# Mutating a minibinder against Dred_0776

The target is the UPF0473 protein Dred_0776 from Desulforamulus reducens.

Target sequence: MPEQDEVITLIDEDGAEHDFNVIDVIEVEGSEYAILLPVEDESDEAVILKFAKDEDDNEILVDIESDEEWEKVADAWEEMVTAEEGE

Starting binder sequence: SPRLMRQIQNIKQLLINILVLRIERRGKRVRGVDVEAEIRREGDRVIVRFIFRFHLEDGRVEEWEANVEILDGGRRTEIYLRRRRQ

Computed backbone of the complex, before any changes:
């Protein structure tokens, strides 16, 4: 299946490059999130981007600032993946 | 610059992948995408406006606009999304 390169390179605050696949877009408690998983470096954690609203009700795509929100979304995603596998 | 252009291409691909998944979660299937881009430089910021036209298997086209601001020499990016109506 060589049709599409889904690898996305993200640059961190130090200028280092990290490769991810965009795996899913999910909804948790009324907000939508994009889930990106690292391609080969298992020491990297997932990146979760939030579809948020700014002060003028414009939709923006941002990092999640709260560790608590990040873990809540990551946990919800893991539950969804487990349910879809149908044990 | 070559770094800036690569960053813009990465953002374009990121948005395509994310929006395809968003569309397909609604039960539709994307067959292709056409992208138009307009790039402006305003001082130290770069502004990119993308129009994505997603061609669906049922023959319909779903359009999305993304306004991207690249700031602080490329170290900070803000992405605004809007689904367009015909």
């Amino acid at each position: 299946m060589p049709e599409q390169d889904e690898v996305i390179t993200l640059i961190d605050e130090d200028g280092a490059e990290h490769d991810f696949n965009v795996i899913d877009v999910i909804e948790v408690e009324g907000s939508e999130y994009a889930i990106l998983l690292p391609v080969e470096d298992e020491s990297d954690e997932a990146v979760i981007l939030k579809f948020a609203k700014d002060e003028d009700d414009n939709e923006i795509l941002v990092d999640i600032e709260s560790d608590e929100e990040w873990e809540k979304v990551a946990d919800a995603w893991e539950e969804m993946v487990t349910a879809e596998e149908g044990e | 610059s070559p770094r800036l252009m690569r960053q813009i291409q990465n953002i374009k691909q990121l948005l395509i992948n994310i929006l395809v998944l968003r569309i397909e979660r609604r039960g539709k299937r994307v067959r292709g995408v056409d992208v138009e881009a307009e790039i402006r430089r305003e001082g130290d910021r770069v502004i990119v406006r993308f129009i994505f036209r997603f061609h669906l298997e049922d023959g319909r086209v779903e359009e999305w606009e993304a306004n991207v601001e690249i700031l602080d020499g490329g170290r900070r990016t803000e992405i605004y999304l809007r689904r367009r109506r015909q």

Every structure and every effect described here comes from comparing computed predictions, and none is measured.

## Arginine 76 to leucine

Problem: Is the arginine 76 to leucine variant predicted to weaken or strengthen association with the target?

Solution: Neither, so the starting sequence remains the working design. The binder cannot be placed reliably on the target with either residue at this loop position, leaving no contacts to compare.

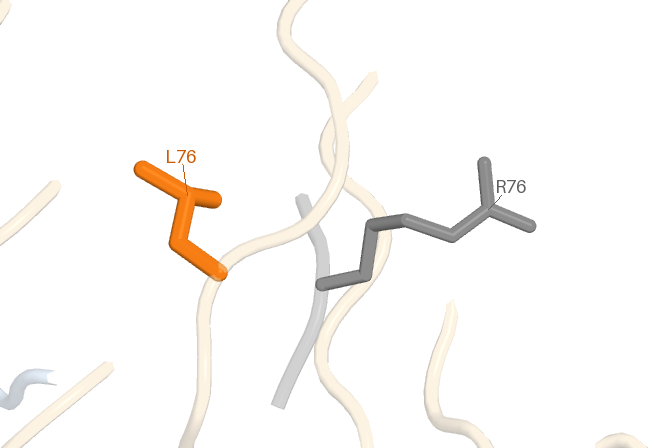
Arginine 76 to leucine, with the old side chain gray and the new one orange; target residues, blue elsewhere, are too distant to appear. The close-ups each come from a single predicted structure, whose polar contacts are dashed; some don't hold up in repeat predictions, and the text doesn't count them.

## Asparagine 10 to phenylalanine

Problem: Consider asparagine 10 to phenylalanine. Does it raise, lower or preserve predicted binding?

Solution: It lowers it, and the mutation is dropped. A large aromatic ring replaces a small polar group on the binder's first helix, but neither version docks convincingly, so the cause is unclear.

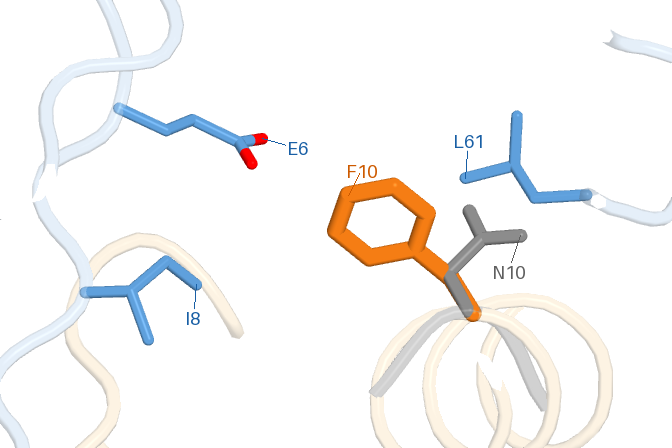
Asparagine 10 to phenylalanine near target Glu6, Ile8 and Leu61, with the old binder overlaid on the new pose.

## Leucine 15 to glutamate

Problem: Suppose leucine 15 is mutated to glutamate. What happens to binding?

Solution: It is predicted to weaken, and Leu15 stays. The mutation puts a negative charge at a hydrophobic position in the first helix. The binder's placement remains uncertain, so contacts offer no explanation.

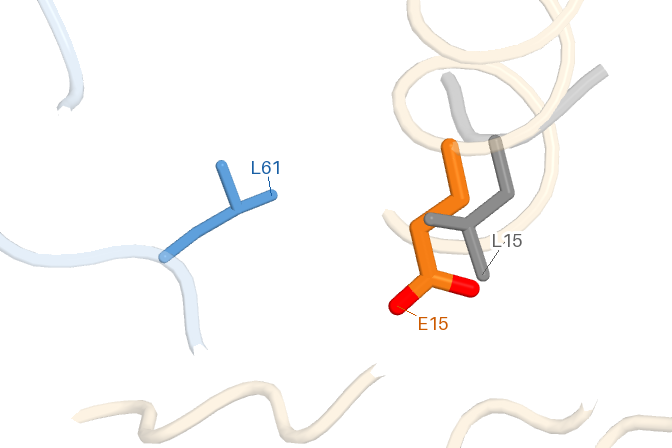
Leucine 15 to glutamate, with target Leu61.

## Tyrosine 80 to arginine

Problem: Does the tyrosine 80 to arginine variant lose predicted affinity?

Solution: No, predicted affinity is about the same, and the working design stands. Exchanging an aromatic ring for a positive charge on the binder's fourth strand still yields no dependable binding arrangement.

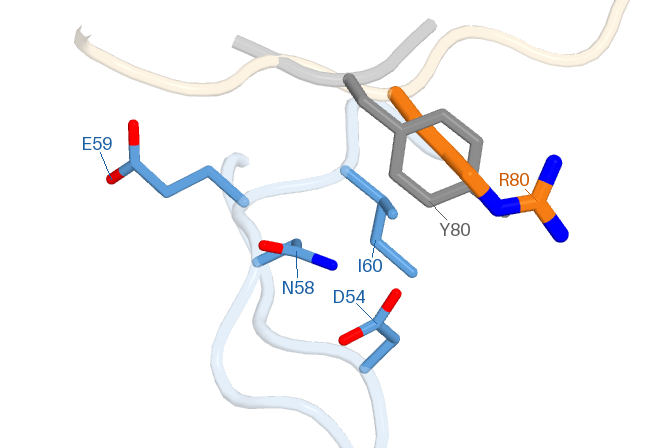
Tyrosine 80 to arginine, with target Asp54, Asn58, Glu59 and Ile60.

## Arginine 22 to tyrosine

Problem: Is the arginine 22 to tyrosine variant predicted to be the better binder?

Solution: No, it is predicted to be worse, and Arg22 stays in the first helix. Giving up a positive charge may be costly against such an acidic target, though neither complex is reliable enough to show this.

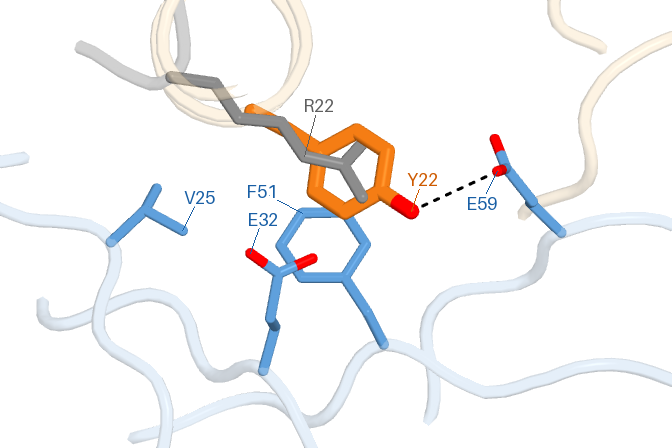
Arginine 22 to tyrosine, with target Val25, Glu32, Phe51 and Glu59.

## Glutamate 78 to proline

Problem: Does the glutamate 78 to proline variant weaken or strengthen the modelled association?

Solution: It strengthens it greatly, and this variant becomes the working design. Previously without a reliable placement, the binder now settles with Pro78 against target Val62.

Position 78 lies in the loop just before the binder's fourth strand, which forms backbone hydrogen bonds with target Glu59 and Leu61. Proline may stiffen the approach to that strand while offering the valine a nonpolar partner. Removing a negative charge may also ease repulsion from the acidic target.

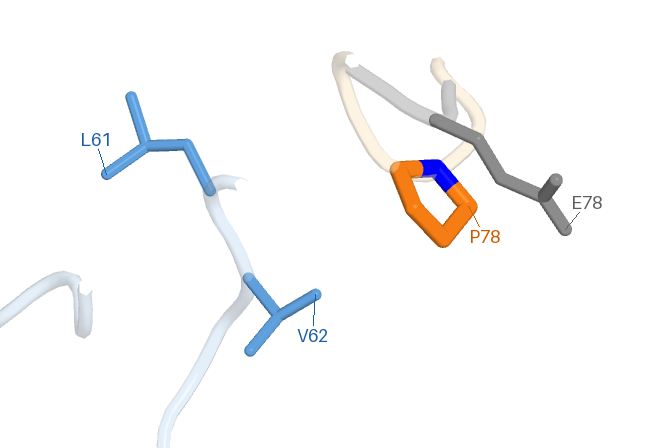
Glutamate 78 to proline, with target Leu61 and Val62.

## Glutamine 13 to lysine

Problem: Consider glutamine 13 to lysine. Does it raise, lower or preserve predicted binding?

Solution: It preserves it, and the mutation is not adopted. On the first helix, Gln13 rests against target Ile8, whereas lysine hydrogen-bonds to the backbone of target Val7. The helix gains contacts with target Glu3 and Glu17 but loses others with Asp24, Val25 and Glu32, plausibly an even trade.

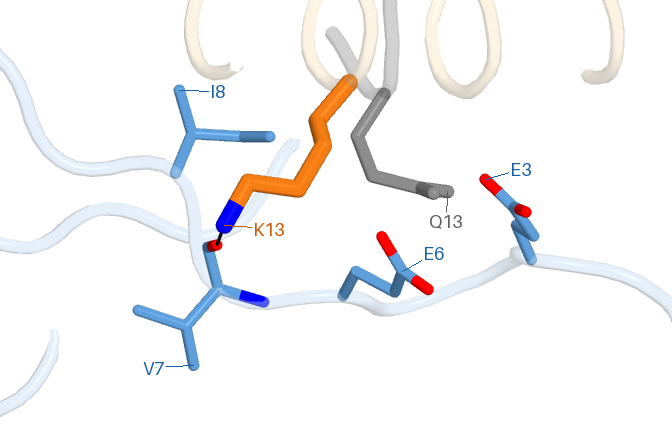
Glutamine 13 to lysine, with target Glu3, Glu6, Val7 and Ile8.

## Valine 30 to tyrosine

Problem: Suppose valine 30 becomes tyrosine. What happens to binding?

Solution: It is expected to weaken, so Val30 stays. This loop valine only grazes target Pro2, while tyrosine lies against it and hydrogen-bonds to the backbone of target Glu3. However, binder Leu14, Ile18 and Arg22 lose their respective contacts with target Ile8, Val22 and Val25. That nonpolar packing probably matters more than the contacts gained.

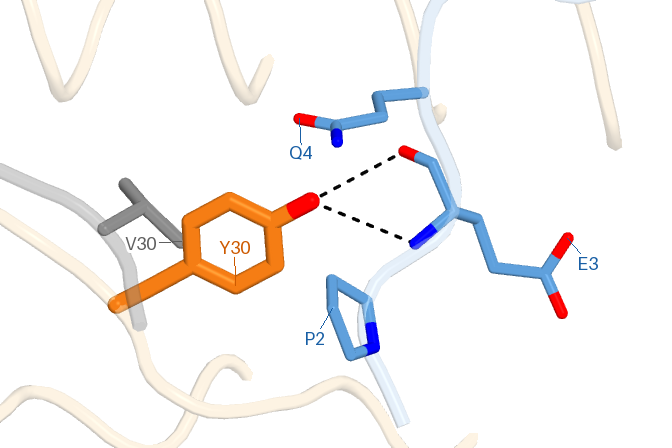
Valine 30 to tyrosine, with target Pro2, Glu3 and Gln4.

## Valine 20 to histidine

Problem: Does the valine 20 to histidine variant lose computed affinity?

Solution: No, it holds about level, and the working design is unchanged. On the first helix, Val20 touches target Gln4, while histidine meets Pro2 and Glu3. Binder Gln13 and Leu21 gain contacts, but binder Arg25 loses its salt bridge to target Asp24. Rearranging contacts around the target's N-terminus seems to bring little.

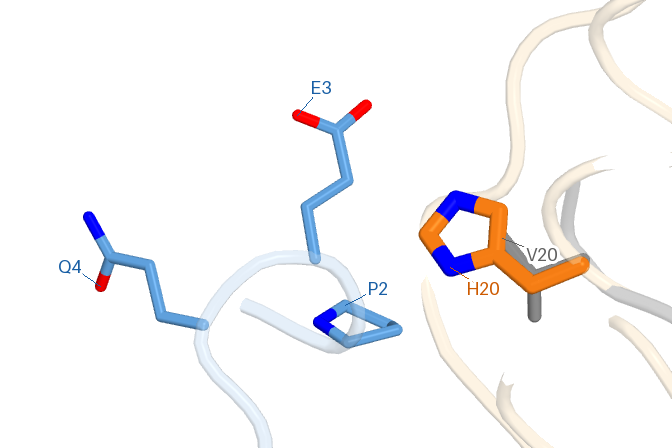
Valine 20 to histidine, with target Pro2, Glu3 and Gln4.

## Leucine 14 to serine

Problem: Is the leucine 14 to serine variant predicted to be the better binder?

Solution: No, it is predicted to be far worse and is discarded. Leu14 extends from the first helix onto target Ile8, and with serine the binder no longer docks reliably. A small polar side chain probably cannot cover this hydrophobic surface, suggesting that the leucine is an anchor.

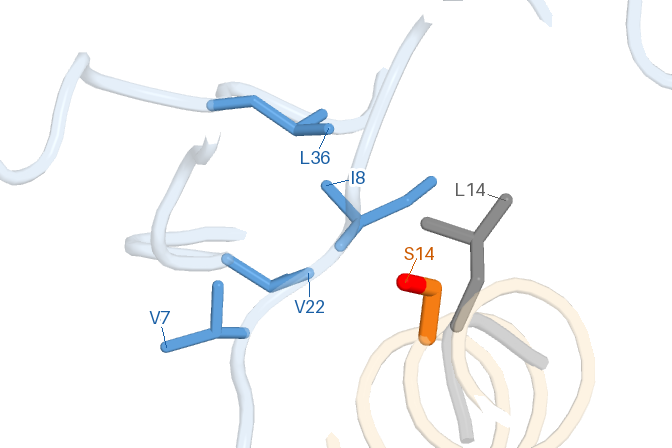
Leucine 14 to serine, with target Val7, Ile8, Val22 and Leu36.

## Leucine 81 to tyrosine

Problem: Does the leucine 81 to tyrosine variant weaken or strengthen the predicted association?

Solution: It weakens it severely, and Leu81 stays. This fourth-strand leucine sits against target Phe51 and shares a backbone hydrogen bond with target Glu59. With tyrosine, the whole placement becomes uncertain. The longer, hydroxyl-tipped side chain may not fit beside Phe51 while the strands remain paired.

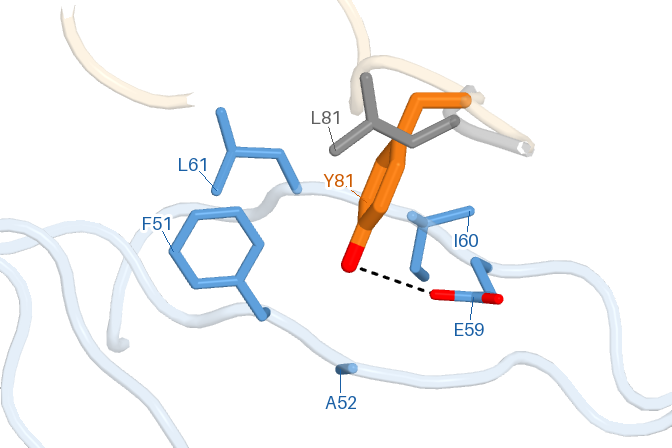
Leucine 81 to tyrosine, with target Phe51, Ala52, Glu59, Ile60 and Leu61.

## Arginine 6 to histidine

Problem: Consider arginine 6 to histidine. Does it raise, lower or preserve modelled binding?

Solution: It preserves it, and the working design keeps Arg6. Early in the first helix, arginine forms a salt bridge with target Glu17, whereas histidine only brushes Thr9 and Glu17. The bridge appears dispensable, although other shifts, including a new contact between binder Pro78 and target Ile60, may compensate.

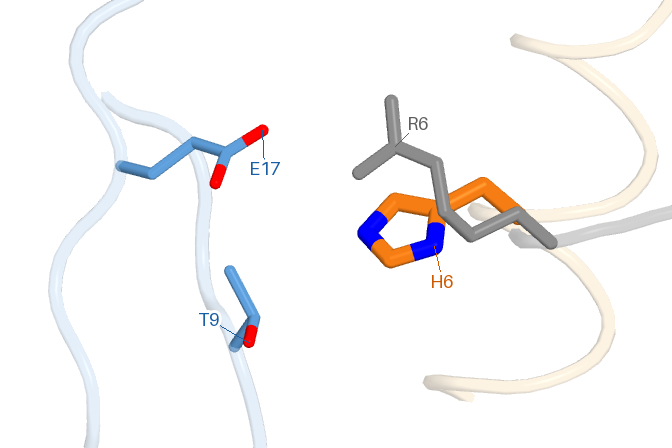
Arginine 6 to histidine, with target Thr9 and Glu17.

## Isoleucine 79 to tryptophan

Problem: Suppose isoleucine 79 is mutated to tryptophan. What happens to binding?

Solution: It is predicted to weaken, so Ile79 stays on the fourth strand. Both residues touch target Leu61 and hydrogen-bond with it backbone to backbone, so the local contacts do not explain the decline. Binder Arg25 loses its salt bridge to target Asp24, but that also happens in neutral variants. The smaller, beta-branched isoleucine may simply suit this strand better.

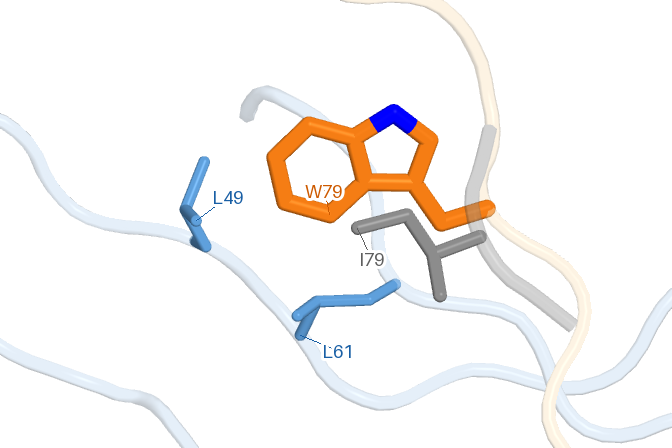
Isoleucine 79 to tryptophan, with target Leu49 and Leu61.

## Glycine 32 to tryptophan

Problem: Does the glycine 32 to tryptophan variant lose predicted affinity?

Solution: No, it changes little, and the mutation is left out. Gly32, on the binder's first strand, just reaches target Pro2, and tryptophan finds no lasting partner. Elsewhere, binder Arg75 gains contact with target Glu13 while binder Arg6 and Arg25 lose salt bridges. The position seems too peripheral for added bulk to help.

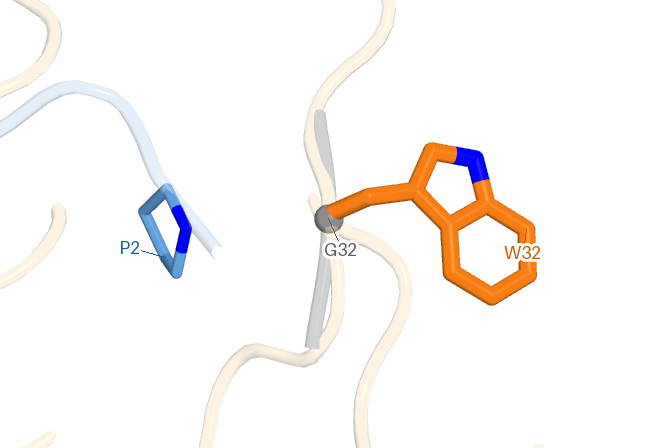
Glycine 32 to tryptophan, with target Pro2.

## Arginine 31 to tryptophan

Problem: Is the arginine 31 to tryptophan variant predicted to be the better binder?

Solution: No, it is predicted to be comparable, and Arg31 stays. This first-strand arginine skims target Met1 and Pro2, while tryptophan makes a backbone hydrogen bond with Met1. A bond to a probably mobile chain end may be worth little. Meanwhile, target Glu17 switches its salt bridge from binder Arg6 to Arg3.

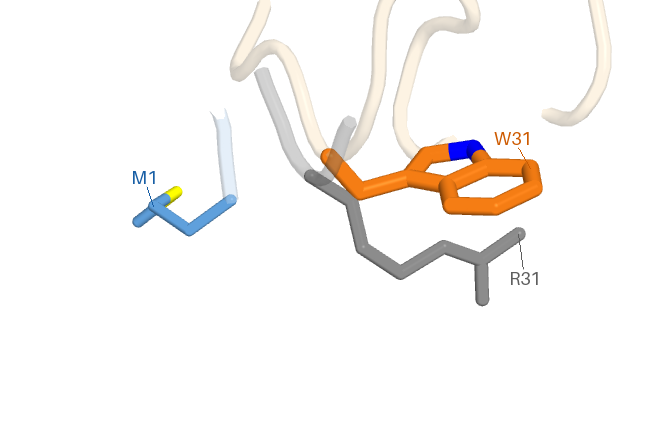
Arginine 31 to tryptophan, with target Met1.

## Isoleucine 18 to valine

Problem: Does the isoleucine 18 to valine variant weaken or strengthen the computed association?

Solution: It strengthens it slightly, and Val18 joins Pro78 in the working design. Both side chains project from the first helix onto target Val22, Ala34 and Phe51. Valine, one carbon smaller, may fit this hydrophobic patch more comfortably, but the unchanged partners leave the small gain unexplained.

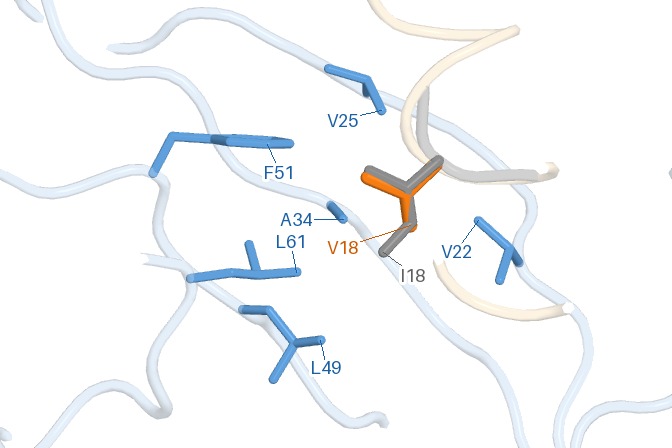
Isoleucine 18 to valine, with target Val22, Val25, Ala34, Leu49, Phe51 and Leu61.

## Arginine 25 to valine

Problem: Consider arginine 25 to valine. Does it raise, lower or preserve predicted binding?

Solution: It raises it, and the mutation enters the working design. Late in the first helix, binder Arg25 lies against target Val25 and Ile26, with no salt bridge in this background. The new valine touches only target Val25. Binder Leu21 gains contact with target Ile23, while binder Asn10 loses a hydrogen bond to the backbone of target Thr9. A compact nonpolar residue probably matches this hydrophobic spot better than a long, charged one.

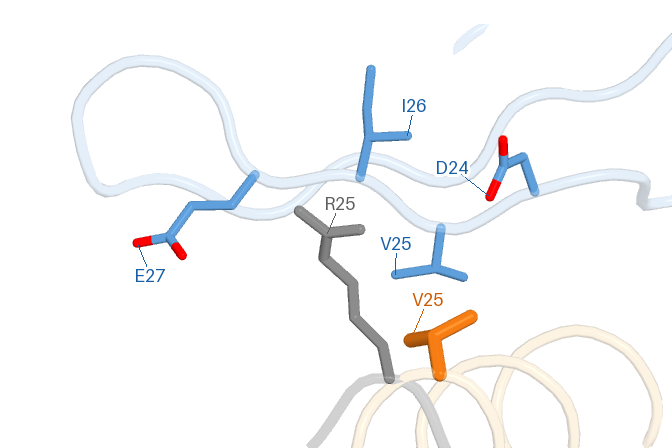
Arginine 25 to valine, with target Asp24, Val25, Ile26 and Glu27.

## Tryptophan 64 to methionine

Problem: Suppose tryptophan 64 becomes methionine. What happens to binding?

Solution: It is expected to weaken, and Trp64 stays. Either residue on the binder's third strand makes only glancing contact with target Glu59, yet the binder shifts. Its helix gains contacts with target Val7, Thr9 and Ile11, but binder Leu14 leaves target Leu49, and binder Leu21 leaves target Val22 and Ile23. Tryptophan may therefore act indirectly, supporting the fold that positions these leucines.

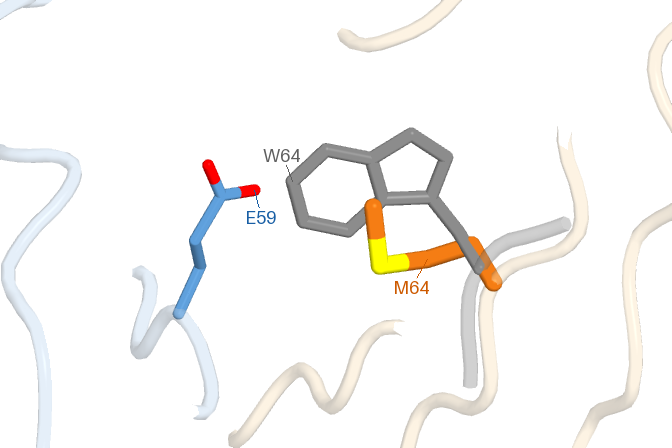
Tryptophan 64 to methionine near target Glu59, with the old binder overlaid on the new pose.

## The resulting design

The best design overall combines glutamate 78 to proline, isoleucine 18 to valine and arginine 25 to valine. It is predicted to bind far better than the starting sequence, with moderate confidence in the modelled interface.

Final binder sequence: SPRLMRQIQNIKQLLINVLVLRIEVRGKRVRGVDVEAEIRREGDRVIVRFIFRFHLEDGRVEEWEANVEILDGGRRTPIYLRRRRQ

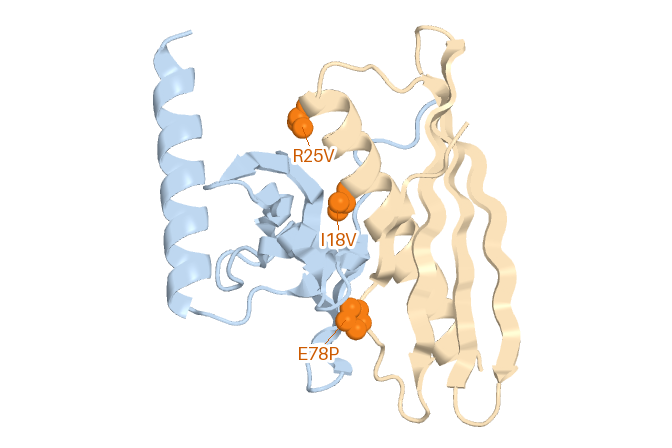
The final complex, with the target pale blue, the binder pale orange and the mutated side chains as orange spheres.

## What this target wants from a binder

The predictions favor a helix that lays aliphatic side chains across the target's hydrophobic surface. Binder Leu14 covers target Ile8 and Leu49, binder Val18 meets target Val22, Ala34 and Phe51, and binder Leu21 and Val25 follow the target strand from Val22 to Val25. Alongside, binder Arg6, Arg22 and Arg26 pair with target glutamates, although the Arg6 bridge appears optional.

They also favor a binder strand paired with the target backbone at Glu59 and Leu61. This works best with proline at binder position 78 leading in, isoleucine at 79 against target Leu61, and leucine at 81 against target Phe51.

In the binder, the predictions argue against glutamate at 78, a small polar residue at 14, large aromatics at 30, 79 or 81, and methionine in place of Trp64. Extra contacts with the target's N-terminus bring no predicted gain and appear a poor trade for the helix's hydrophobic packing.